The surface covered on the target, the bacterial molybdopterin synthase sulfur carrier subunit, was a mixed one: a greasy patch beside an acidic loop, with a strand edge and a glycine-bearing loop alongside. The binder was an antibody Fv made of VH and VL. Every structure and every outcome below was computed, and none was measured.

Target sequence: MPNKLKIQYFALLREQRGLDEETVETKAATAEQLYEELVQKHGFGLPTSSLKVAVNDDFADWNAPLNDGDNVVFIPPVAGG
Starting binder: VH: EVQLEQSGAELMKPGASVKISCKATGYLDPFLNIEWIKQRPGHSLEWIGEIFQAFGETYYNEKVKGKVTFTADASSNTAYMQLSSLTSEDSAVYYCARSFLSVNYWGQGTTLTVSS VL: DIELTQSPATLSVTPGDSVSLSCRASQSVIKNLHWYQQKSHESPRLLIKYASKLVSGIPSRFSGSGSGTDFTLSINSVETEDFGVYFCQQRQHGTGTFGGGTKLDIK

Here is the predicted structure of the unmutated complex.
């Protein structure tokens, strides 16, 4: 059964997607599977090795399981400090 | 632990401008996001907007467009909210908050009173 | 756009009572619904995130349930430090709307 997820995008990912956020239905079971699906759909240029992911406001491993209603945030590299 | 320290209370005349600061201290990156929330006495909380300084991105509630400007200074870990053309409806407590990255922290609030 | 309706507006109880506070959304927020406590002259404190996830450091007498449009915050055996106003917030749509609050008073 597909999960309905909210996804937030920043920086290059936002530019490449054309949205700052969206809700998607997906059978992706993990954050990595979700990101791979989105890469294929939208042509994102950043690899997972250059990103961090947060699920429901917590940093998560890329193999973190996703549940219906989760909020997933992909965090690109932060410039400067 | 992260703490958010806001600037002190302000008493202002209608038509003036004011700038409220929110300084983050502690071990986390305080500039991933800073949100701003308004609360008039006896009323609920009203989201004003947020700044993601590290990405150069700001988001505002449509109701405050043109009234509010967010800025930040990464060197001092401080976010700012400027309110312009003050009216009595701007009298409120203003909070900064960080609700991202495993923690939820709120500043102590800054009371703004606009009186003629 | 989204309205959150909290009920009751005020709830008067004796310490030791168990209570439930309601938040209803005008459209589905799935589980992106969060509960805050605000004591007099203090900033809000997050209690529950994503409908049912208890925040670290919050006593286990607090719990949340619901999905879609109907949500409940429960306090099992209210303590004197629990009196204050409770707000719900949705973050699924747009600007992140807050409800009008439920005041929990001592009887």
């Amino acid at each position: 059964m597909p999960n309905k997820l909210k996804i937030q995008y920043f920086a290059l990912l936002r530019e490449q997607r054309g949205l700052d956020e969206e809700t998607v239905e997906t059978k992706a079971a993990t954050a990595e599977q979700l990101y791979e699906e989105l890469v294929q759909k939208h042509g994102f240029g950043l690899p997972t090795s250059s990103l961090k992911v947060a699920v429901n406001d917590d940093f998560a491993d890329w193999n973190a399981p996703l549940n219906d209603g989760d909020n997933v945030v992909f965090i690109p590299p932060v410039a400067g400090g | 632990e992260v703490q958010l320290e806001q600037s002190g209370a302000e008493l202002m005349k209608p038509g003036a401008s004011v700038k409220i600061s929110c300084k983050a201290t502690g071990y986390l990156d305080p500039f991933l996001n800073i949100e701003w929330i308004k609360q008039r006495p006896g009323h609920s909380l009203e989201w004003i907007g947020e700044i993601f300084q590290a990405f150069g991105e700001t988001y505002y509630n449509e109701k405050v467009k043109g009234k509010v400007t967010f800025t930040a200074d990464a060197s001092s870990n401080t976010a700012y909210m400027q309110l312009s053309s003050l009216t009595s409806e701007d009298s409120a407590v203003y909070y900064c908050a960080r609700s991202f990255l495993s923690v939820n922290y709120w500043g102590q609030g800054t009371t703004l009173t606009v009186s003629s | 756009d989204i309205e959150l309706t909290q009920s009751p507006a005020t709830l008067s109880v004796t310490p030791g009572d168990s209570v439930s506070l309601s938040c209803r959304a005008s459209q589905s927020v799935i589980k992106n619904l969060h509960w805050y406590q605000q004591k007099s002259h203090e900033s809000p404190r997050l209690l529950i995130k994503y409908a049912s996830k208890l925040v670290s450091g919050i006593p286990s007498r607090f719990s949340g349930s619901g999905s879609g449009t109907d949500f409940t915050l429960s306090i099992n055996s209210v303590e004197t430090e629990d009196f204050g106003v409770y707000f719900c917030q949705q973050r699924q749509h747009g600007t992140g709307t807050f409800g009008g609050g439920t005041k929990l008073d001592i009887k």

Numbering ran sequentially along each chain. In the starting model, VH covered the greasy patch. Phe52 and Phe55 in CDR-H2 lay on the target's Phe10, and Phe55 also reached Ala11, Pro76 and Val78. VH Glu57 paired with the target's Arg14, while VH Phe100 in CDR-H3 touched Val73 and Ile75. VL held the other side. Its Tyr50 in CDR-L2 covered the target's Asn56, Asp57 and Asn71, Lys49 paired with Asp58, and Ile30 in CDR-L1 sat against Lys4 and Gly69. The parent was always the best design so far, beginning with this one.

### Candidate 1: VH S102A

Binding to the target after VH S102A: predicted unchanged, tentatively. Ser102, in CDR-H3, had hydrogen-bonded to the target's Asp57 through its backbone and to Asp58 through its side chain. Ala102 has no hydroxyl, and it kept only a marginal contact with Asp57. VH Phe31 gained a contact with Phe10, which may have offset the loss. The parent stayed.

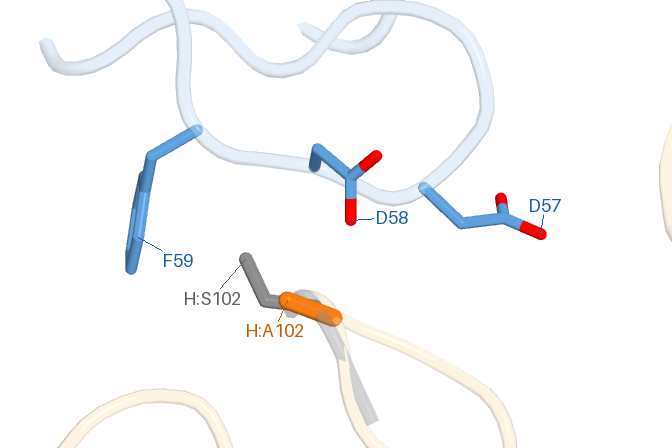
VH S102A near Asp57, Asp58 and Phe59 of the target, with the old side chain in gray, the new one in orange and the target's residues in blue. Only one of the repeated predictions is pictured each time, with dashes for its possible hydrogen bonds; the text counts only contacts that most of the models share.

### Candidate 2: VH F52Y/Y59E and VL Y50Q

VH F52Y/Y59E with VL Y50Q was predicted to weaken binding. In CDR-H2, Tyr52 kept the contact with the target's Phe10, but Glu59 replaced a tyrosine that had rested on Asp20, placing a negative charge near Asp20 and Glu21. In CDR-L2, Gln50 still bonded to Asn56 but gave up Asp57 and Asn71. Repulsion at position 59 probably contributed, though the edits could not be separated. The parent stayed.

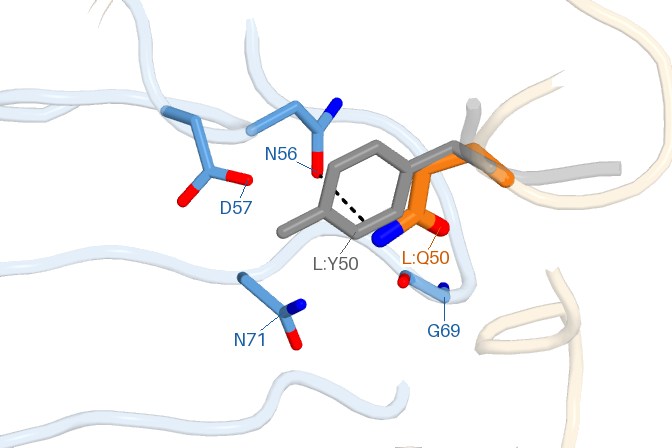
VL Y50Q, with the target's Asn56, Asp57, Gly69 and Asn71.

### Candidate 3: VH F55V/Y59G and VL Y50S

Introduced into this binder, VH F55V/Y59G with VL Y50S was a large predicted setback for binding. Phe55 had covered Phe10, Ala11, Pro76 and Val78, Tyr59 had lain on Asp20, and VL Tyr50 had held Asn56, Asp57 and Asn71. The model did not settle on a reliable placement for the edited binder, so its new contacts could not be read. Three aromatic side chains were removed together, a likely but unassigned cause. The parent stayed.

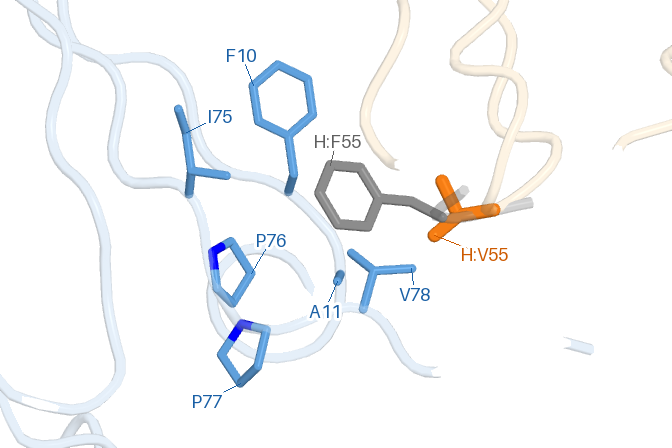
VH F55V, with the target's Phe10, Ala11, Ile75, Pro76, Pro77 and Val78.

### Candidate 4: VL I30L

With VL I30L, the predicted hold of the binder on the target tightened. Position 30 lies in CDR-L1, and both the old isoleucine and the new leucine rested on the target's Lys4 and Gly69. Leucine is the same size and just as greasy but branches differently, so a better fit is possible; the contact list itself did not explain the gain. As the only edit, it could be credited with the result. This candidate became the parent.

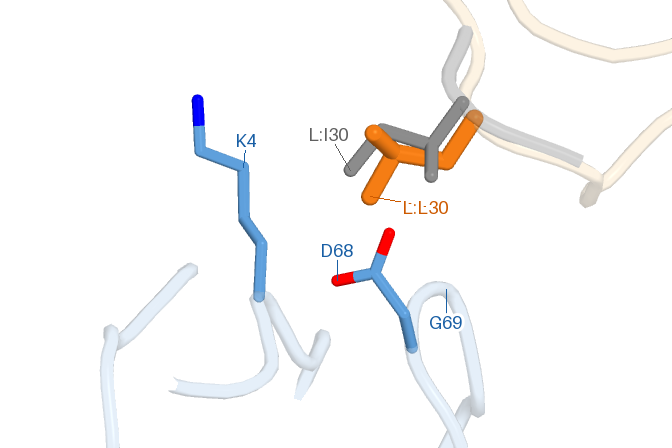
VL I30L, with the target's Lys4, Asp68 and Gly69.

### Candidate 5: VH I34S

With VH I34S, the binder was expected to bind just as tightly. Neither Ile34 nor Ser34, in CDR-H1, had a steady contact with the target. Elsewhere, VH Phe31 gained Val78 and VH Phe100 gained Phe10, while VL Lys49 lost its salt bridge with Asp58. These shifts may have balanced out. The parent stayed.

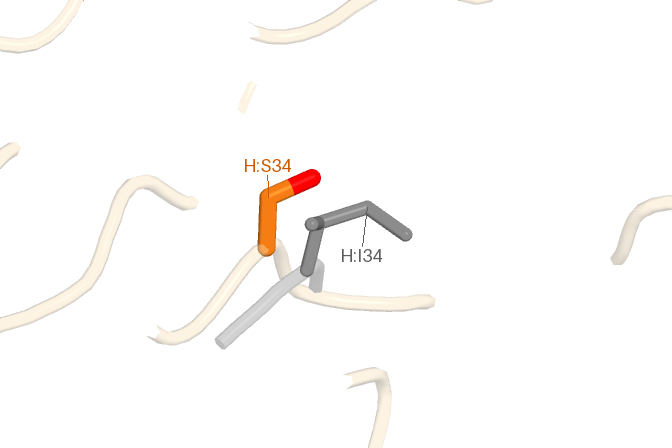
VH I34S, with no target residue close enough to be drawn.

### Candidate 6: VL L30S/N32G/Y50N

In comparison to the parent, the binder carrying VL L30S/N32G/Y50N showed a large predicted loss of affinity for the target. Ser30 lost Lys4 and only grazed Asp68 and Gly69. Asn32 had made slight contact with Lys6 and Asn71, and Gly32 made none. Asn50 kept Asn56 but not Asp57 or Asn71. Small polar side chains probably covered too little surface here, although no single edit could be blamed. The parent stayed.

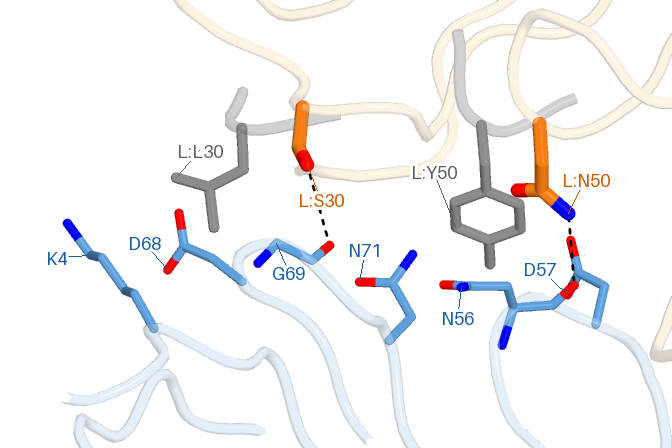
VL Y50N and L30S, with the target's Lys4, Asn56, Asp57, Asp68, Gly69 and Asn71.

### Candidate 7: VH P30I

Binding to the target after VH P30I: predicted unchanged, tentatively. Pro30, in CDR-H1, had no steady partner on the target, and Ile30 came only marginally near Lys52. VL Lys31 lost its contact with Asp70. With so little gained at position 30, a flat result was unsurprising. The parent stayed.

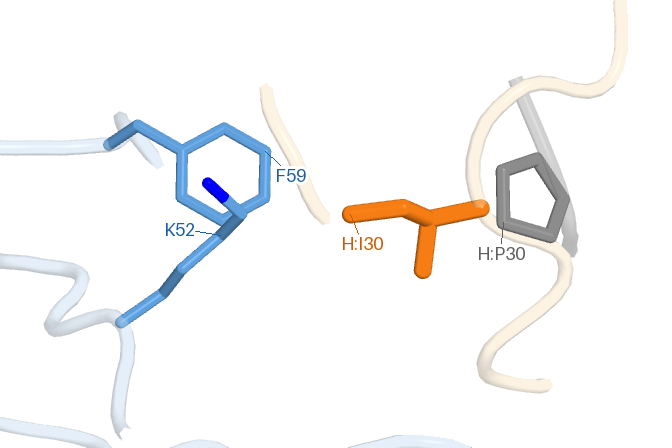
VH P30I, with the target's Lys52 and Phe59.

### Candidate 8: VL Q92M

VL Q92M was predicted to have no effect on binding. Gln92, in CDR-L3, had rested on the target's Lys6 and hydrogen-bonded to Thr23. Met92 kept the Lys6 contact but could not replace that side-chain bond. VH Phe55 lost Ala11 and Val78, while VL Lys53 gained a bond to the backbone of Asn56. The mixed changes gave no clear single reason. The parent stayed.

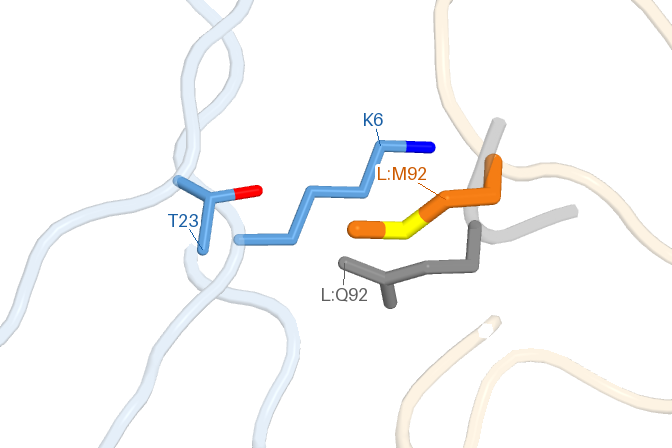
VL Q92M, with the target's Lys6 and Thr23.

### Candidate 9: VH F52Y and VL Y50S/Q92L

Introduced into this binder, VH F52Y with VL Y50S/Q92L was a large predicted setback for binding. Tyr52 stayed on the target's Phe10, and Leu92 stayed on Lys6 but lost the bond to Thr23. Ser50 kept a hydrogen bond to Asp57, yet the broad contact with Asn56, Asp57 and Asn71 was gone. Loss of the aromatic ring at VL 50 was a plausible contributor, not an isolated one. The parent stayed.

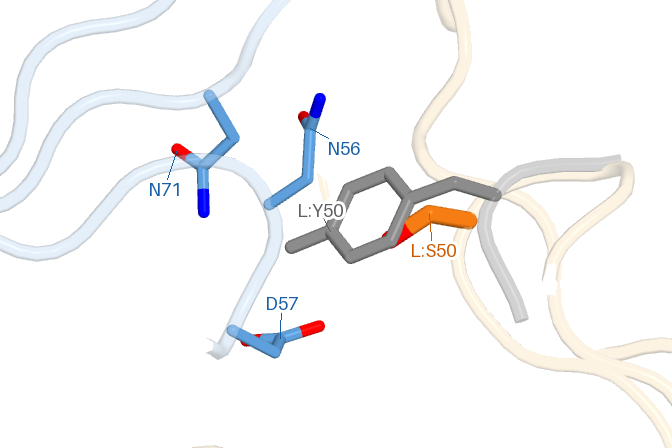
VL Y50S, with the target's Asn56, Asp57 and Asn71.

### Candidate 10: VH F55Y/V103P and VL G94S

With VH F55Y/V103P and VL G94S, the predicted hold of the binder on the target tightened. Tyr55 kept all of Phe55's contacts, with Phe10, Ala11, Pro76 and Val78, and its side chain added a hydrogen bond to the backbone of Pro76. In CDR-L3, Ser94 formed a backbone bond to Glu21, where Gly94 had only grazed it. Position 103, in CDR-H3, had no steady contact before or after. The added polar contacts may have helped, but the gain belonged to the set. This candidate became the parent.

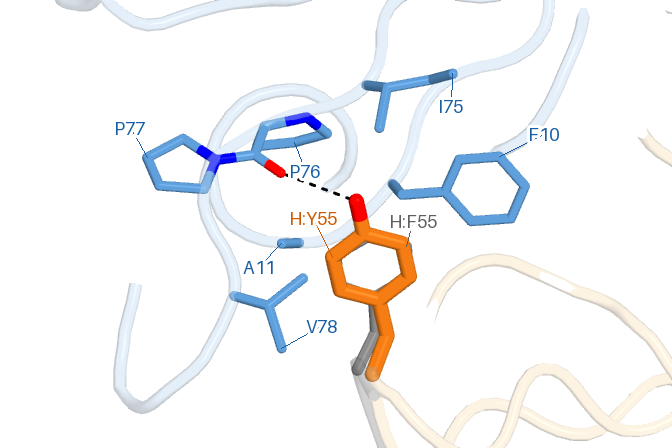
VH F55Y, with the target's Phe10, Ala11, Ile75, Pro76, Pro77 and Val78.

### Candidate 11: VH P30I/I34S/S99G

With VH P30I/I34S/S99G, the binder was expected to bind more tightly. Ile30 now lay on the target's Phe59, a greasy pairing that Pro30 had lacked. Position 34 remained without a steady contact, and Gly99 lost Ser99's marginal touch on Asp57. VH Phe100 shifted from Val73 toward Ala54, Asp57 and Phe59. P30I and I34S had each been neutral alone in an earlier parent, so the gain could not be pinned on one edit. This candidate became the parent.

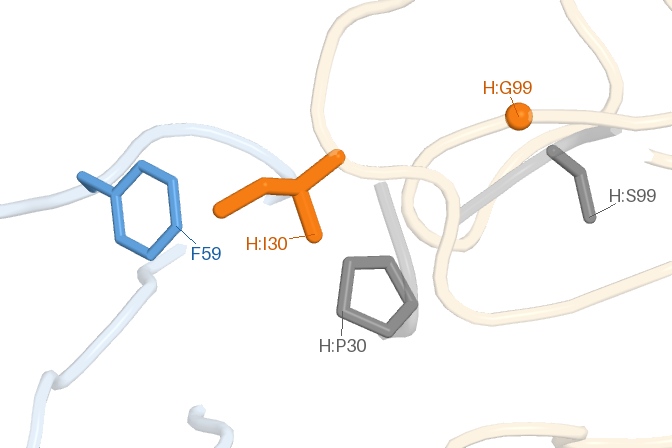
VH P30I and S99G, with the old binder laid onto the new pose and the target's Phe59 shown.

### Candidate 12: VH Y55W and VL L30D/R91K

In comparison to the parent, the binder carrying VH Y55W with VL L30D/R91K showed a large predicted loss of affinity for the target. Trp55 kept Phe10, Ala11 and Pro76 but exchanged Val78 for Ile75. Asp30 formed a salt bridge with Lys4 but gave up Leu5 and Gly69. Lys91 kept the backbone bond to Lys6. VL Lys49 also lost its salt bridge with Asp57. The new charge pair evidently did not make up for the combined losses. The parent stayed.

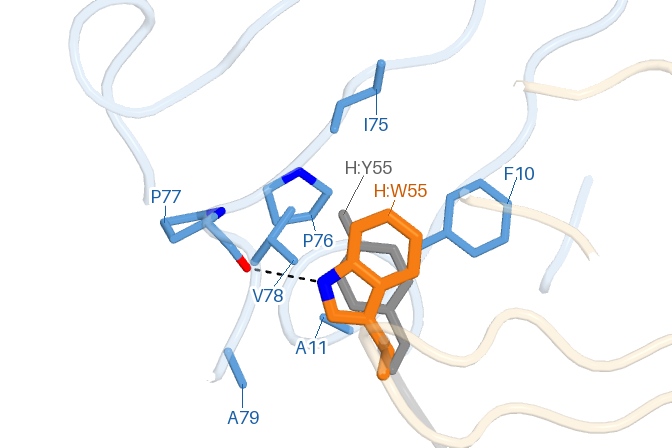
VH Y55W, with the target's Phe10, Ala11, Ile75, Pro76, Pro77, Val78 and Ala79.

### Candidate 13: VH Y55F/L101F and VL K49L

Binding to the target after VH Y55F/L101F with VL K49L: predicted reduced, tentatively. Phe55 kept the greasy contacts but lost the bond to the backbone of Pro76. Phe101 kept Val73 and added Phe10. Leu49, in the VL framework, only grazed Asp57, where Lys49 had formed a salt bridge. Losing that charge pair was a likely contributor, though the edits came together. The parent stayed.

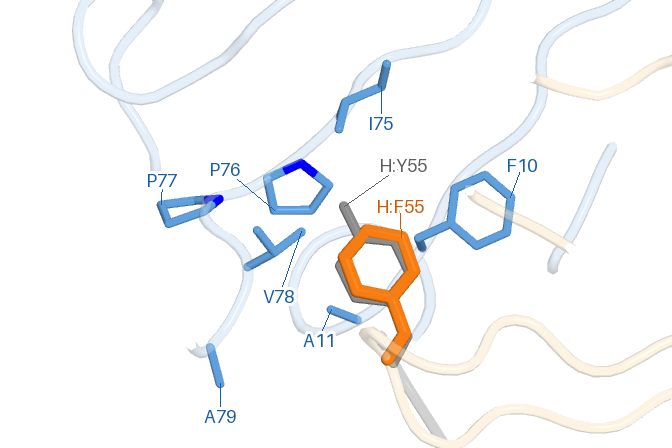
VH Y55F, with the target's Phe10, Ala11, Ile75, Pro76, Pro77, Val78 and Ala79.

### Candidate 14: VH E57Y and VL K31H/Y50R

VH E57Y with VL K31H/Y50R was predicted to weaken binding by a large margin. Tyr57 still touched Phe10 and Arg14 and bonded to the backbone of Ala11, but without a negative charge it had no salt bridge with Arg14. His31 made only slight contact with Asp68 and Gly69. Arg50 bonded to Asn56 and the backbone of Gly69 while losing Asp57 and Asn71. The contacts did not show which edit cost most. The parent stayed.

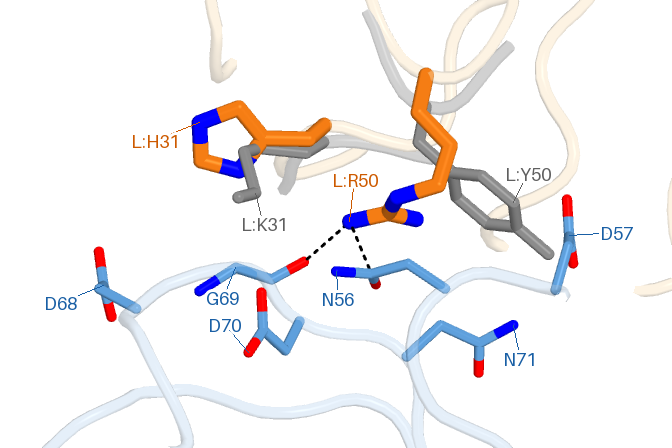
VL Y50R and K31H, with the target's Asn56, Asp57, Asp68, Gly69, Asp70 and Asn71.

### Candidate 15: VH S102T and VL L30I/Y50S

Introduced into this binder, VH S102T with VL L30I/Y50S was a large predicted setback for binding. Thr102 preserved both hydrogen bonds to the target's Asp57. Ile30 kept Lys4 and Gly69 but lost Leu5. Ser50 had no steady contact, where Tyr50 had covered Asn56, Asp57 and Asn71. The empty place at VL 50 was the most visible change and a probable contributor. The parent stayed.

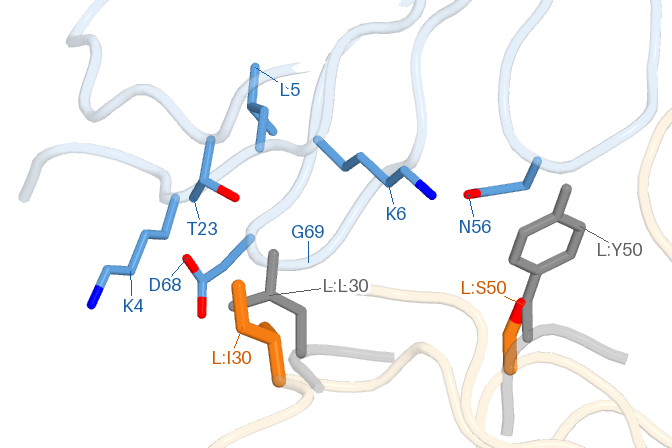
VL L30I and Y50S, with the target's Lys4, Leu5, Lys6, Thr23, Asn56, Asp68 and Gly69.

### Candidate 16: VH L32D/S102T and VL H93Q

With VH L32D/S102T and VL H93Q, the predicted hold of the binder on the target was unchanged. Asp32, in CDR-H1, gave up Leu32's marginal contact with Phe10 and Ile75. Thr102 again kept its bonds to Asp57, and Gln93 grazed Glu21 much as His93 had. VH Ile30 lost Phe59, while VH Phe31 gained Phe10. The altered positions had contributed little direct contact or kept what they had, which fits a flat result. The parent stayed.

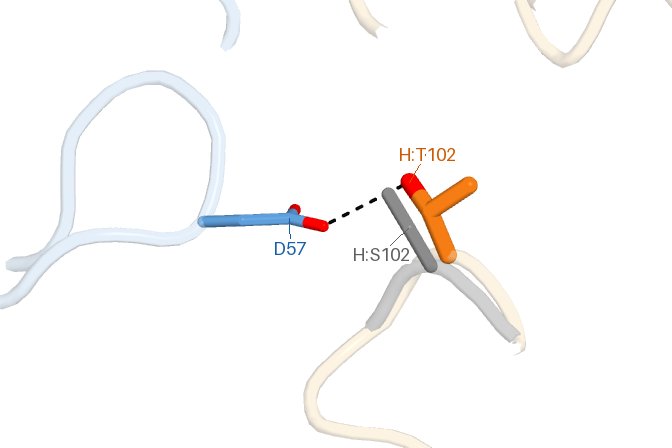
VH S102T, with the target's Asp57.

### The final design

The overall best was candidate 11, predicted to bind far better than the starting design. It carried VH P30I/I34S/F55Y/S99G/V103P and VL I30L/G94S.

Final binder: VH: EVQLEQSGAELMKPGASVKISCKATGYLDIFLNSEWIKQRPGHSLEWIGEIFQAYGETYYNEKVKGKVTFTADASSNTAYMQLSSLTSEDSAVYYCARGFLSPNYWGQGTTLTVSS VL: DIELTQSPATLSVTPGDSVSLSCRASQSVLKNLHWYQQKSHESPRLLIKYASKLVSGIPSRFSGSGSGTDFTLSINSVETEDFGVYFCQQRQHSTGTFGGGTKLDIK

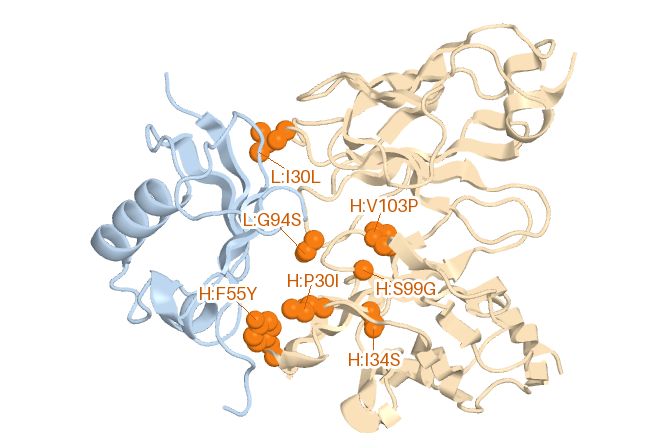
The whole final complex, with the target in pale blue, the binder in pale orange and the side chains that differ from the start shown as orange spheres.

### What this target wants from a binder

The predictions favored a broad aromatic side chain at VH 55, over the target's Phe10, Ala11, Pro76 and Val78. Tyrosine, which can also bond to the backbone of Pro76, was in the best design; valine, tryptophan and a return to phenylalanine all appeared in losing sets. VL 50 looked equally demanding. Every replacement of its tyrosine, whether small, polar or positively charged, came with a predicted loss, though always alongside other edits.

VL 30 favored a greasy side chain against Lys4 and Gly69. Leucine over isoleucine was the one gain isolated to a single edit, while serine and aspartate occurred only in losing sets. Charge mattered too, more tentatively: the models supported keeping a negative side chain at VH 57 for Arg14 and a positive one at VL 49 for the acidic loop. An acid at VH 59, facing Asp20 and Glu21, was best avoided.

Other places were more forgiving. VH 102 tolerated alanine on its own, VL 92 tolerated methionine, and VH 34 tolerated serine. VH 30 gained a greasy contact with Phe59 in the best design, but its separate value remained unsettled. Overall, the predictions favored keeping the aromatic and greasy anchors, matching charge where the target offers it, and not trading broad contact for a lone polar bond.